# Fitting a nanobody to a greasy strand edge

This site poses two chemical problems at once. Its strands and adjoining loop present leucines, isoleucines and phenylalanines that favor burial, yet among them lie charged side chains and backbone groups that need water or a polar partner. The target is an MD-2-related lipid-recognition domain-containing protein from Alosa, and the binder is a nanobody.

Target sequence: MELSFLSLTLFFFTTMAEGVHWPEHVVCSSPHFQLSYASCDPFQDVGFTLNPCTDLHVQSEFNSTISLLLQHSIEELYLSLDLLHGDQKLLHYDEYLCLHHLPRFPFCGRKKGELINHDWPLKIKSIPFKGLFNIWIQLLNQDGYQIACANVTLIHD

Starting nanobody: QVQLQESGGGLVQAGGSLRLSCAASGIILLIAGVAWYRQTPGKQRERIAIIDIGGGTDYVDSVKGRFTISRDDAKNTMYLQMNSLIPEDTAVYYCNLELDFLVFDKTFWGRGTQVTVSS

Predicted starting complex, target first:
């Protein structure tokens, strides 16, 4: 039994264990502000843009665009979010975005197979802590099915 | 889920002292402004002490010199030290967080703890 065969077997399993990974998309790279994301949804990538691309001390109001294909209907839609700085979790935040009787957004109530392409005004305030932040975002529907998953990386210098 | 839990309230004689605590979960206090409010029956809730995110403190005149707000980031807990208590300090005391961080603009409240100062 050759050592090179065992090494090739370990390499193959290691490569397979890394699995499916959507590419990281750079959304903004300015001198003191960088924003990127990657989908953690096993079934789709997600589209996200941010305009303008400037440092946070220059302005705090942005226009974003989100694009995704609905794998399930969204009569109800629930946001779950974790904010991290390095390895430290700073915030866990839950919010409902769509309720059956109180649709907060135009995309509430859309069905499986519909494309969501929606503009979001965002206010991103300058923060007192510098460095790397990760934002883990998950959207779930009324049946507990995942609608979207994203890991957002924010660098503020 | 962000949750705030007050403790340390109770009955105390005038001239006495109490220390209120507010433990936070689901958020690190360091990223938020922290405050204490109080409310007497029939009146609006009044902010009496605050630590802003930069660490600056402020107090209403009726408690200056007697009350001290502080926080312990290692314990994720804020405090209100209340000295030289008078019957007019009788109220329900609430801890409050104001999160103004990145895309977040949220306010969180504790359930309140009763403080009663007997003459």
């Amino acid at each position: 039994m050759e050592l090179s065969f065992l090494s090739l077997t370990l390499f193959f399993f290691t490569t397979m264990a890394e699995g499916v990974h959507w590419p990281e998309h750079v959304v903004c790279s300015s001198p003191h502000f960088q924003l990127s994301y990657a989908s953690c949804d096993p079934f789709q990538d997600v589209g996200f843009t941010l305009n303008p691309c400037t440092d946070l001390h220059v302005q705090s109001e942005f226009n974003s665009t989100i694009s995704l294909l609905l794998q399930h209907s969204i009569e109800e839609l629930y946001l779950s979010l974790d904010l991290l700085h390095g390895d430290q979790k700073l915030l866990h935040y839950d919010e409902y975005l769509c309720l059956h009787h109180l649709p907060r957004f135009p995309f509430c109530g859309r069905k499986k197979g519909e494309l969501i392409n929606h503009d979001w005004p965002l206010k991103i305030k300058s923060i007192p802590f510098k460095g790397l932040f990760n934002i883990w975002i998950q959207l779930l529907n009324q049946d507990g099915y995942q609608i979207a998953c994203a890991n957002v990386t924010l660098i503020h210098d | 889920q962000v949750q705030l839990q007050e403790s340390g309230g109770g009955l105390v004689q005038a001239g006495g002292s109490l220390r209120l605590s507010c433990a936070a979960s689901g958020i690190i206090l360091l990223i938020a402004g922290v405050a204490w409010y109080r409310q007497t029956p029939g009146k609006q809730r009044e902010r009496i002490a605050i630590i802003d995110i930069g660490g600056g403190t402020d107090y209403v005149d009726s408690v200056k010199g007697r009350f001290t707000i502080s926080r312990d980031d290692a314990k994720n807990t804020m405090y209100l030290q209340m000295n030289s208590l008078i019957p007019e300090d009788t109220a329900v005391y609430y801890c409050n967080l104001e999160l103004d961080f990145l895309v977040f603009d949220k306010t969180f409240w504790g359930r309140g703890t009763q403080v009663t100062v007997s003459s």

Every structure here is predicted, and every binding outcome is computed rather than measured. Numbering is sequential along each chain and follows no antibody scheme.

Initially, the binder's CDR1 pairs its backbone with target Leu90 and His92, while CDR3 lies against the target loop from Ile124 to Phe129 and nearby strands. Each round mutates the template, meaning the best design so far.

## Round 1: D100Y

Binder Asp100, in CDR3, forms a salt bridge with target Lys125. According to the structural model, D100Y greatly decreases binding, so the template stays. The variant cannot be placed reliably. The ring may fit poorly here, but there are no contacts to confirm that.

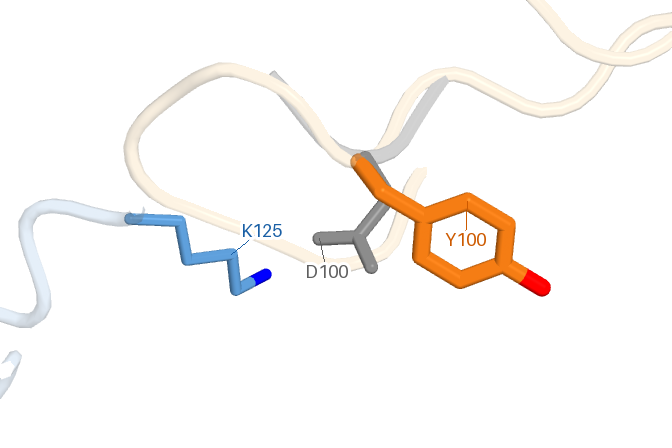
D100Y laid onto the template's pose near target Lys125, with the old side chain gray, the new one orange and target residues blue. Here and below, any dashes link polar atoms that lie close in one sampled model; the text counts only contacts that most of the models share.

## Round 2: D100S and F101L

Binder Asp100 pairs with target Lys125, while its neighbor Phe101 nestles among target Leu83, Leu90, Ile127, Phe129 and Phe133. Judged against the template, the variant's predicted hold is looser, and it is dropped. The binder shifts, both new side chains only graze the target, and binder Leu102 loses its backbone hydrogen bond. Shrinking both residues together may unseat CDR3.

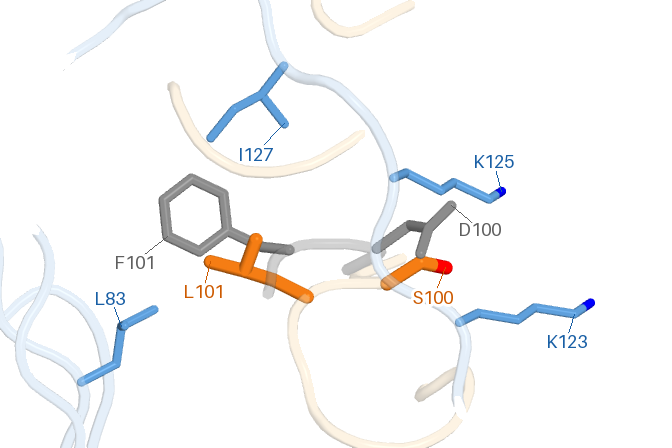
D100S and F101L near target Leu83, Lys125 and Ile127, with the old binder laid onto the new pose.

## Round 3: L102G and F104L

In CDR3, Leu102 touches target Ile127 and Leu154 and bonds to the Lys125 backbone, while binder Phe104 covers target Leu81 and Leu91. Consider L102G with F104L, which is predicted to worsen binding and is discarded. No dependable pose emerges. Lost nonpolar surface and a floppier loop are plausible causes, though neither mutation is isolated.

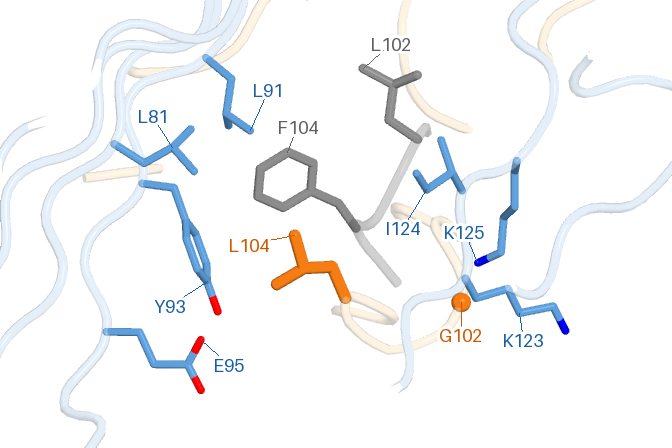
L102G and F104L laid onto the template's pose near target Leu81, Leu91 and Lys125.

## Round 4: G26D and V103Y

Gly26 in CDR1 bonds to the backbone of target His92, and Val103 in CDR3 rests on target Ile124. In the model, these mutations leave binding essentially unaffected, and neither is kept. Asp26 preserves the bond and leans on His92, while Tyr103 reaches target Leu122. Packing lost at binder positions 101 and 102 may offset these gains.

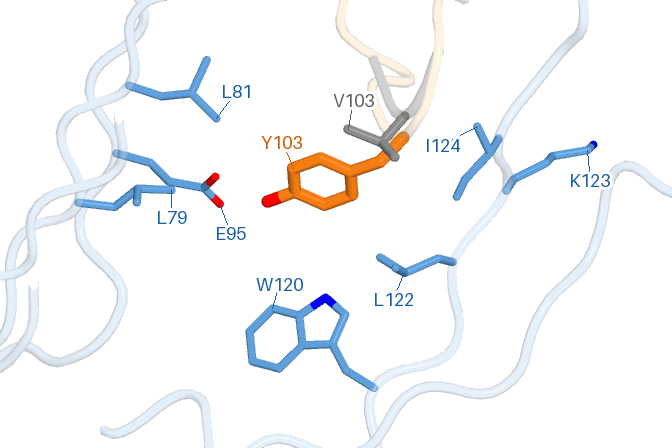
V103Y beside target Leu122, Lys123 and Ile124.

## Round 5: V103E

Binder Val103, against target Ile124, now changes alone. The variant's computed hold is looser than the template's, so valine stays. Glu103 only brushes target Pro121, Leu122 and Lys123, and the backbone bond from binder Leu102 to target Lys125 disappears. A carboxylate probably resists giving up its water against this largely nonpolar patch.

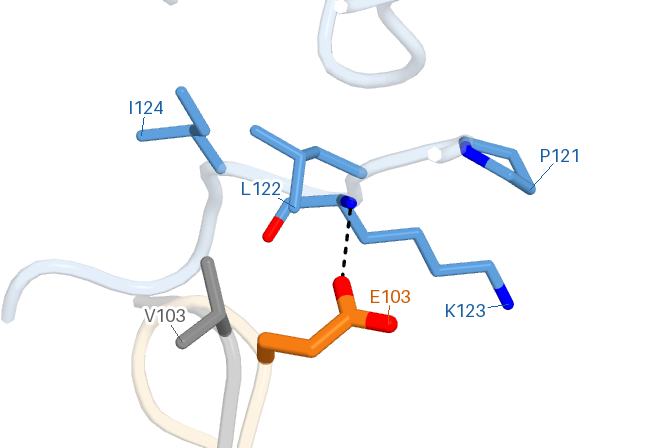
V103E beside target Pro121 through Ile124.

## Round 6: I28M

Ile28 in CDR1 lies against target Leu90, and their backbones share a hydrogen bond. Consider I28M, which improves predicted binding and enters the template. Methionine makes the same contacts, so they do not explain the gain. Perhaps its flexible, unbranched chain settles more comfortably.

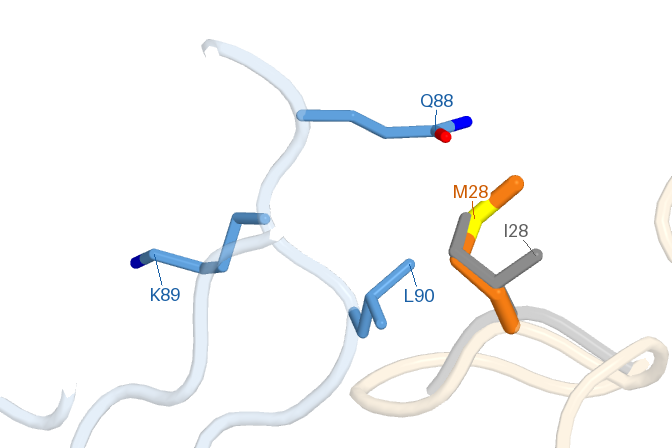
I28M beside target Gln88, Lys89 and Leu90.

## Round 7: D100E and F101L

Binder Asp100 still pairs with target Lys125, and binder Phe101 sits in its hydrophobic cluster. According to the model, these mutations leave binding about the same, and the template stands. Glu100 touches Lys125 without a salt bridge, while Leu101 retains target Leu83 and Ile127. In this combination, neither the bridge nor the ring seems indispensable.

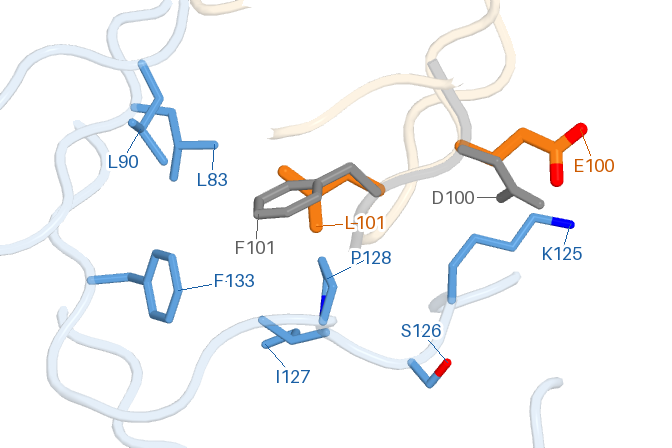
D100E and F101L near target Leu83, Lys125 and Ile127.

## Round 8: V103Q and F108I

In CDR3, Val103 contacts target Ile124, and Phe108 merely skims target Tyr93. Against the template, the modelled grip is looser, and both mutations are dropped. Gln103 moves to target Pro121, and Ile108 finds no lasting partner. The binder shifts, pulling its Phe101 off target Leu83 and Leu90, which may account for the loss.

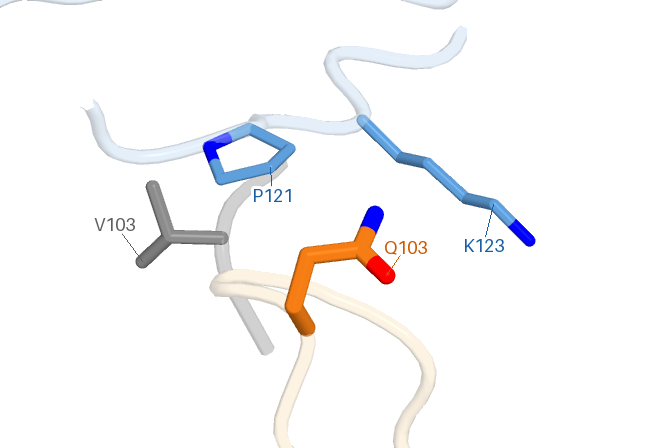
V103Q near target Pro121 and Lys123, with the old binder laid onto the new pose.

## Round 9: M28R and F104L

Binder Met28 pairs with target Leu90, and binder Phe104 covers target Leu81 and Leu91. Together, M28R and F104L tend to leave predicted binding alone and are not adopted. Arg28 keeps methionine's contacts, Leu104 turns to target Tyr93, and binder Phe101 leaves Leu90. The new packing may roughly replace the old.

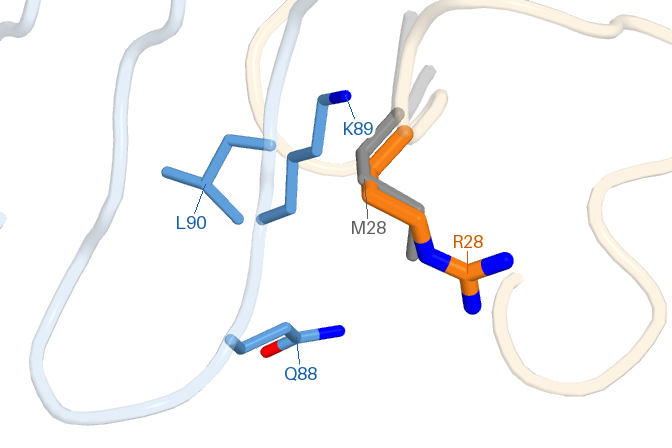
M28R beside target Gln88, Lys89 and Leu90.

## Round 10: L30Y and D100R

Leu30 in CDR1 touches target Phe129, and binder Asp100 forms its salt bridge with target Lys125. According to the model, this pair increases binding, and both join the template.

Tyr30 keeps the Phe129 contact, and binder Leu102 gains target Ile124. Arg100 puts a positive charge beside Lys125, which would ordinarily repel it. Aromatic contact and extra loop packing may outweigh that cost, but neither mutation can take the credit alone.

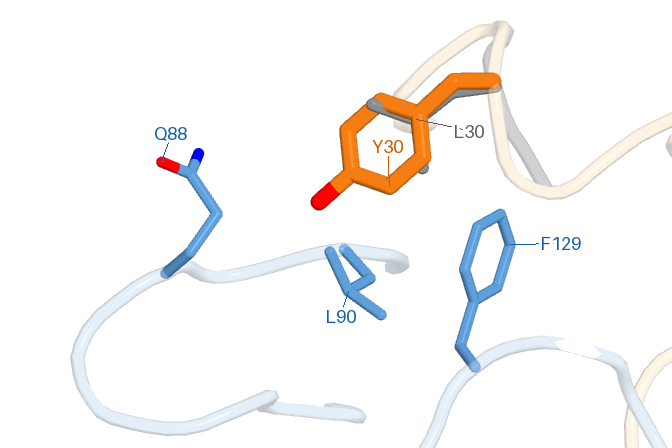
L30Y beside target Gln88, Leu90 and Phe129.

## Round 11: V103A

Binder Val103 still rests on target Ile124. Judged against the template, the variant's predicted hold is neither firmer nor looser, and valine remains. Alanine scarcely reaches target Lys123 and Ile124, suggesting that valine's packing contributes little.

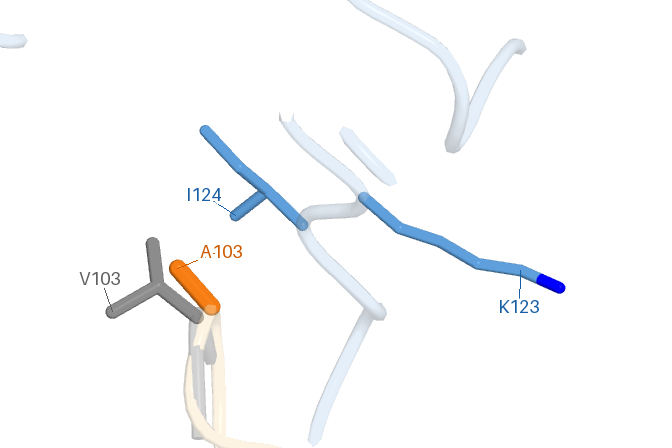
V103A beside target Lys123 and Ile124.

## Round 12: R100E and F101V

Binder Arg100 lies near target Lys125, while binder Phe101 spans the cluster around target Leu83 and Ile127. Consider R100E with F101V, which worsens computed binding and is set aside. Glu100 restores a salt bridge to Lys125, but Val101 holds only Ile127. The charge pair apparently cannot repay the lost hydrophobic burial.

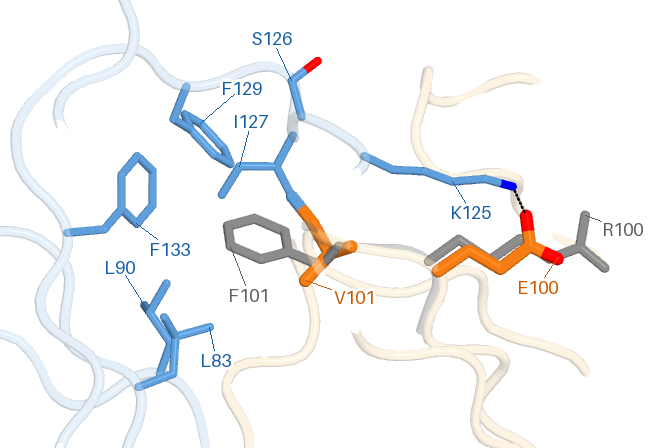
R100E and F101V near target Leu83, Lys125, Ile127 and Phe133.

## Round 13: M28R

Binder Met28, which touches target Leu90 and bonds to its backbone, now changes alone. In the model, M28R leaves binding about the same, so methionine stays. Arginine preserves both interactions, probably because its long aliphatic stem can stand in for methionine.

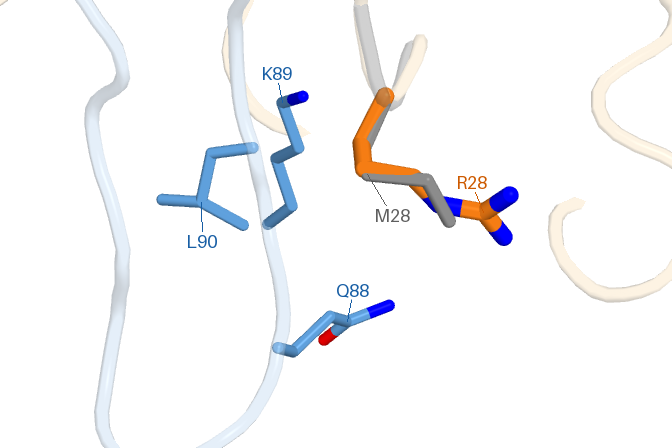
M28R with target Gln88, Lys89 and Leu90.

## Round 14: G26T and Y30H

In CDR1, Gly26 bonds to the backbone of target His92, and Tyr30 lies against target Phe129. The variant's predicted hold is looser than the template's, and it is dropped. Thr26 keeps the backbone bond, whereas His30 only grazes target Gln88, Leu90 and Phe129. The smaller, polar ring is the likelier culprit, though threonine may contribute.

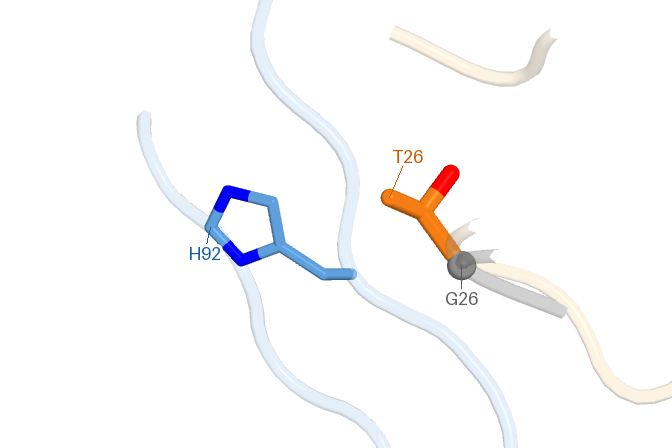
G26T beside target His92.

## Round 15: F101L and L102R

Binder Phe101 occupies the cluster around target Leu83, and binder Leu102 touches target Ile124, Ile127 and Leu154 while bonding to the Lys125 backbone. This pair sharply worsens predicted binding and is discarded. No trustworthy pose results. Since Leu101 is tolerated in round 7, suspicion falls on placing arginine's charge among nonpolar side chains.

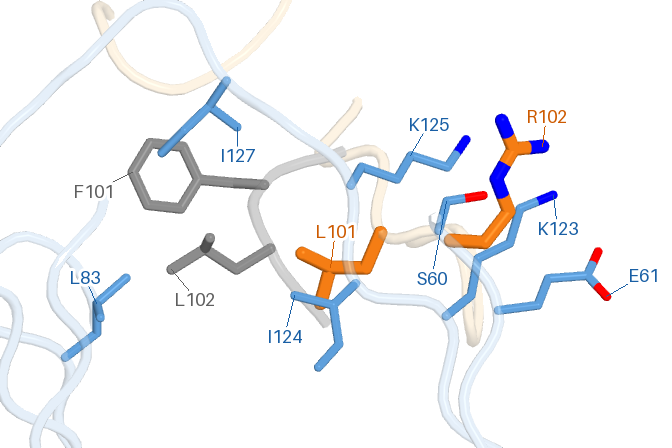
F101L and L102R laid onto the template's pose near target Leu83, Ile124 and Ile127.

## Round 16: F101W and L102I

The same binder residues, which both touch target Ile127, now receive nonpolar replacements. According to the model, binding decreases, and the template stands. Trp101 gains target Pro128 but loses Leu90 and Phe129. Ile102 keeps the backbone bond but loses target Ile124. Shape therefore seems to matter as well as greasiness.

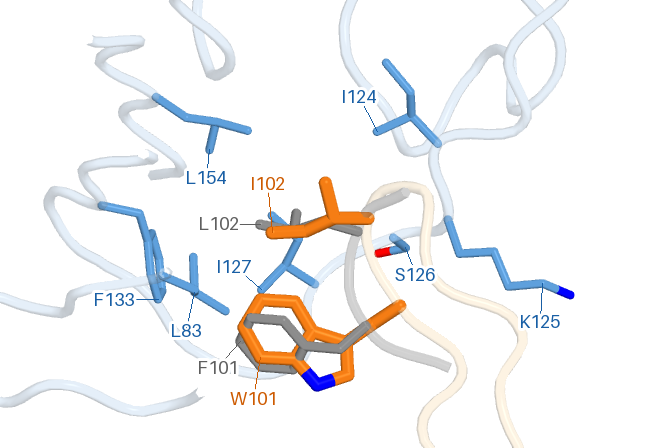
F101W and L102I near target Leu83, Ile127, Phe133 and Leu154.

## Round 17: V34A and L102F

Val34 in CDR1 has no persistent target contact, while binder Leu102 meets target Ile124, Ile127 and Leu154. Judged against the template, the predicted hold is firmer, and both mutations carry forward.

Phe102 keeps leucine's partners and also reaches target Phe33, Leu35 and Ile135. Its backbone now bonds to target Ser126 as well as Lys125. Ala34 still makes no steady contact. The ring probably fills a recess that leucine only partly occupies, although an indirect effect of V34A cannot be excluded.

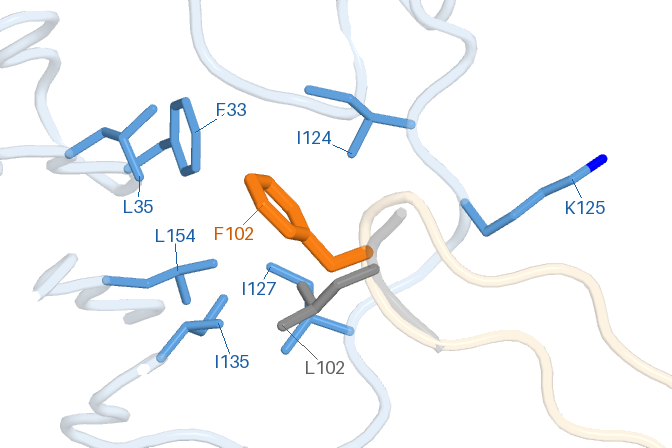
L102F among target Phe33, Leu35, Ile124, Ile127, Ile135 and Leu154.

## Round 18: M28Q and F102N

Binder Met28 pairs with target Leu90, and binder Phe102 reaches the recess around target Phe33 and Leu154. Consider M28Q with F102N, which greatly worsens predicted binding and is rejected. The model finds no reliable placement. A small polar amide in that oily recess is the likely problem, though M28Q may share the blame.

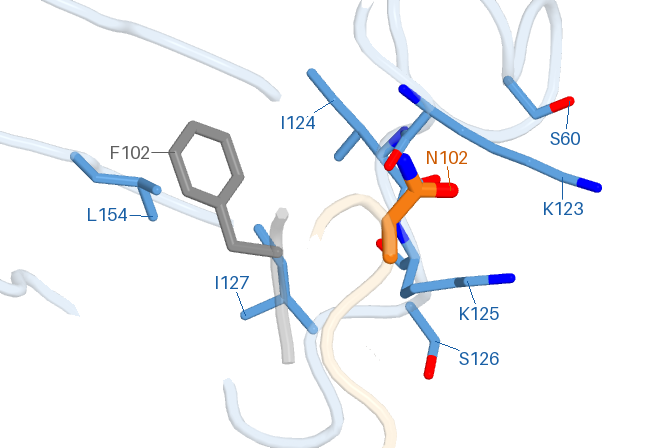
F102N laid onto the template's pose near target Ile124, Ile127 and Leu154.

## What this target wants from a binder

The best design comes from round 17 and carries I28M, L30Y, V34A, D100R and L102F. It is predicted to bind far better than the starting nanobody, with a confidently modelled interface.

Final nanobody: QVQLQESGGGLVQAGGSLRLSCAASGIMLYIAGAAWYRQTPGKQRERIAIIDIGGGTDYVDSVKGRFTISRDDAKNTMYLQMNSLIPEDTAVYYCNLELRFFVFDKTFWGRGTQVTVSS

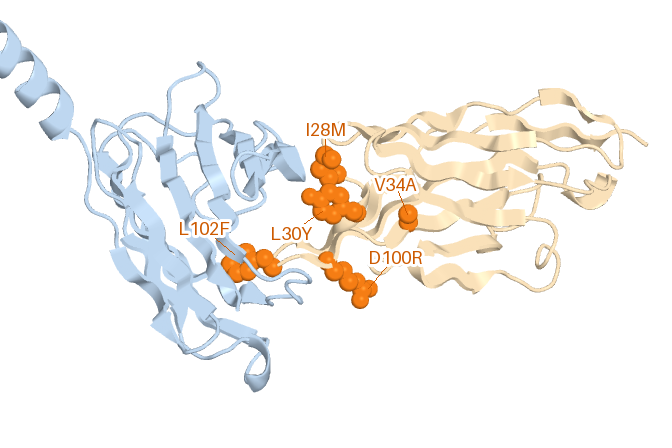
The final complex, with the target pale blue, the binder pale orange and side chains that differ from the start as orange spheres.

The predictions favor backbone pairing backed by hydrophobic packing. Binder positions 26 and 28 bond to target His92 and Leu90, and a long, unbranched side chain such as methionine or arginine suits position 28. Tyrosine at binder position 30 covers target Phe129 and, in the final model, hydrogen-bonds to target Gln88.

In CDR3, the favored arrangement has phenylalanine at 102 filling the recess, another at 101 against target Leu83 and Ile127, and a hydrophobic residue at 104. Binder position 100 need not be acidic, and in the final model binder Asp105 supplies the salt bridge to target Lys125.

The predictions argue against tyrosine at 100 and glutamate at 103. With less certainty, because the mutations come in pairs, they also disfavor histidine at 30, valine or tryptophan at 101, glutamine at 103, and glycine or, above all, a polar or charged side chain at 102.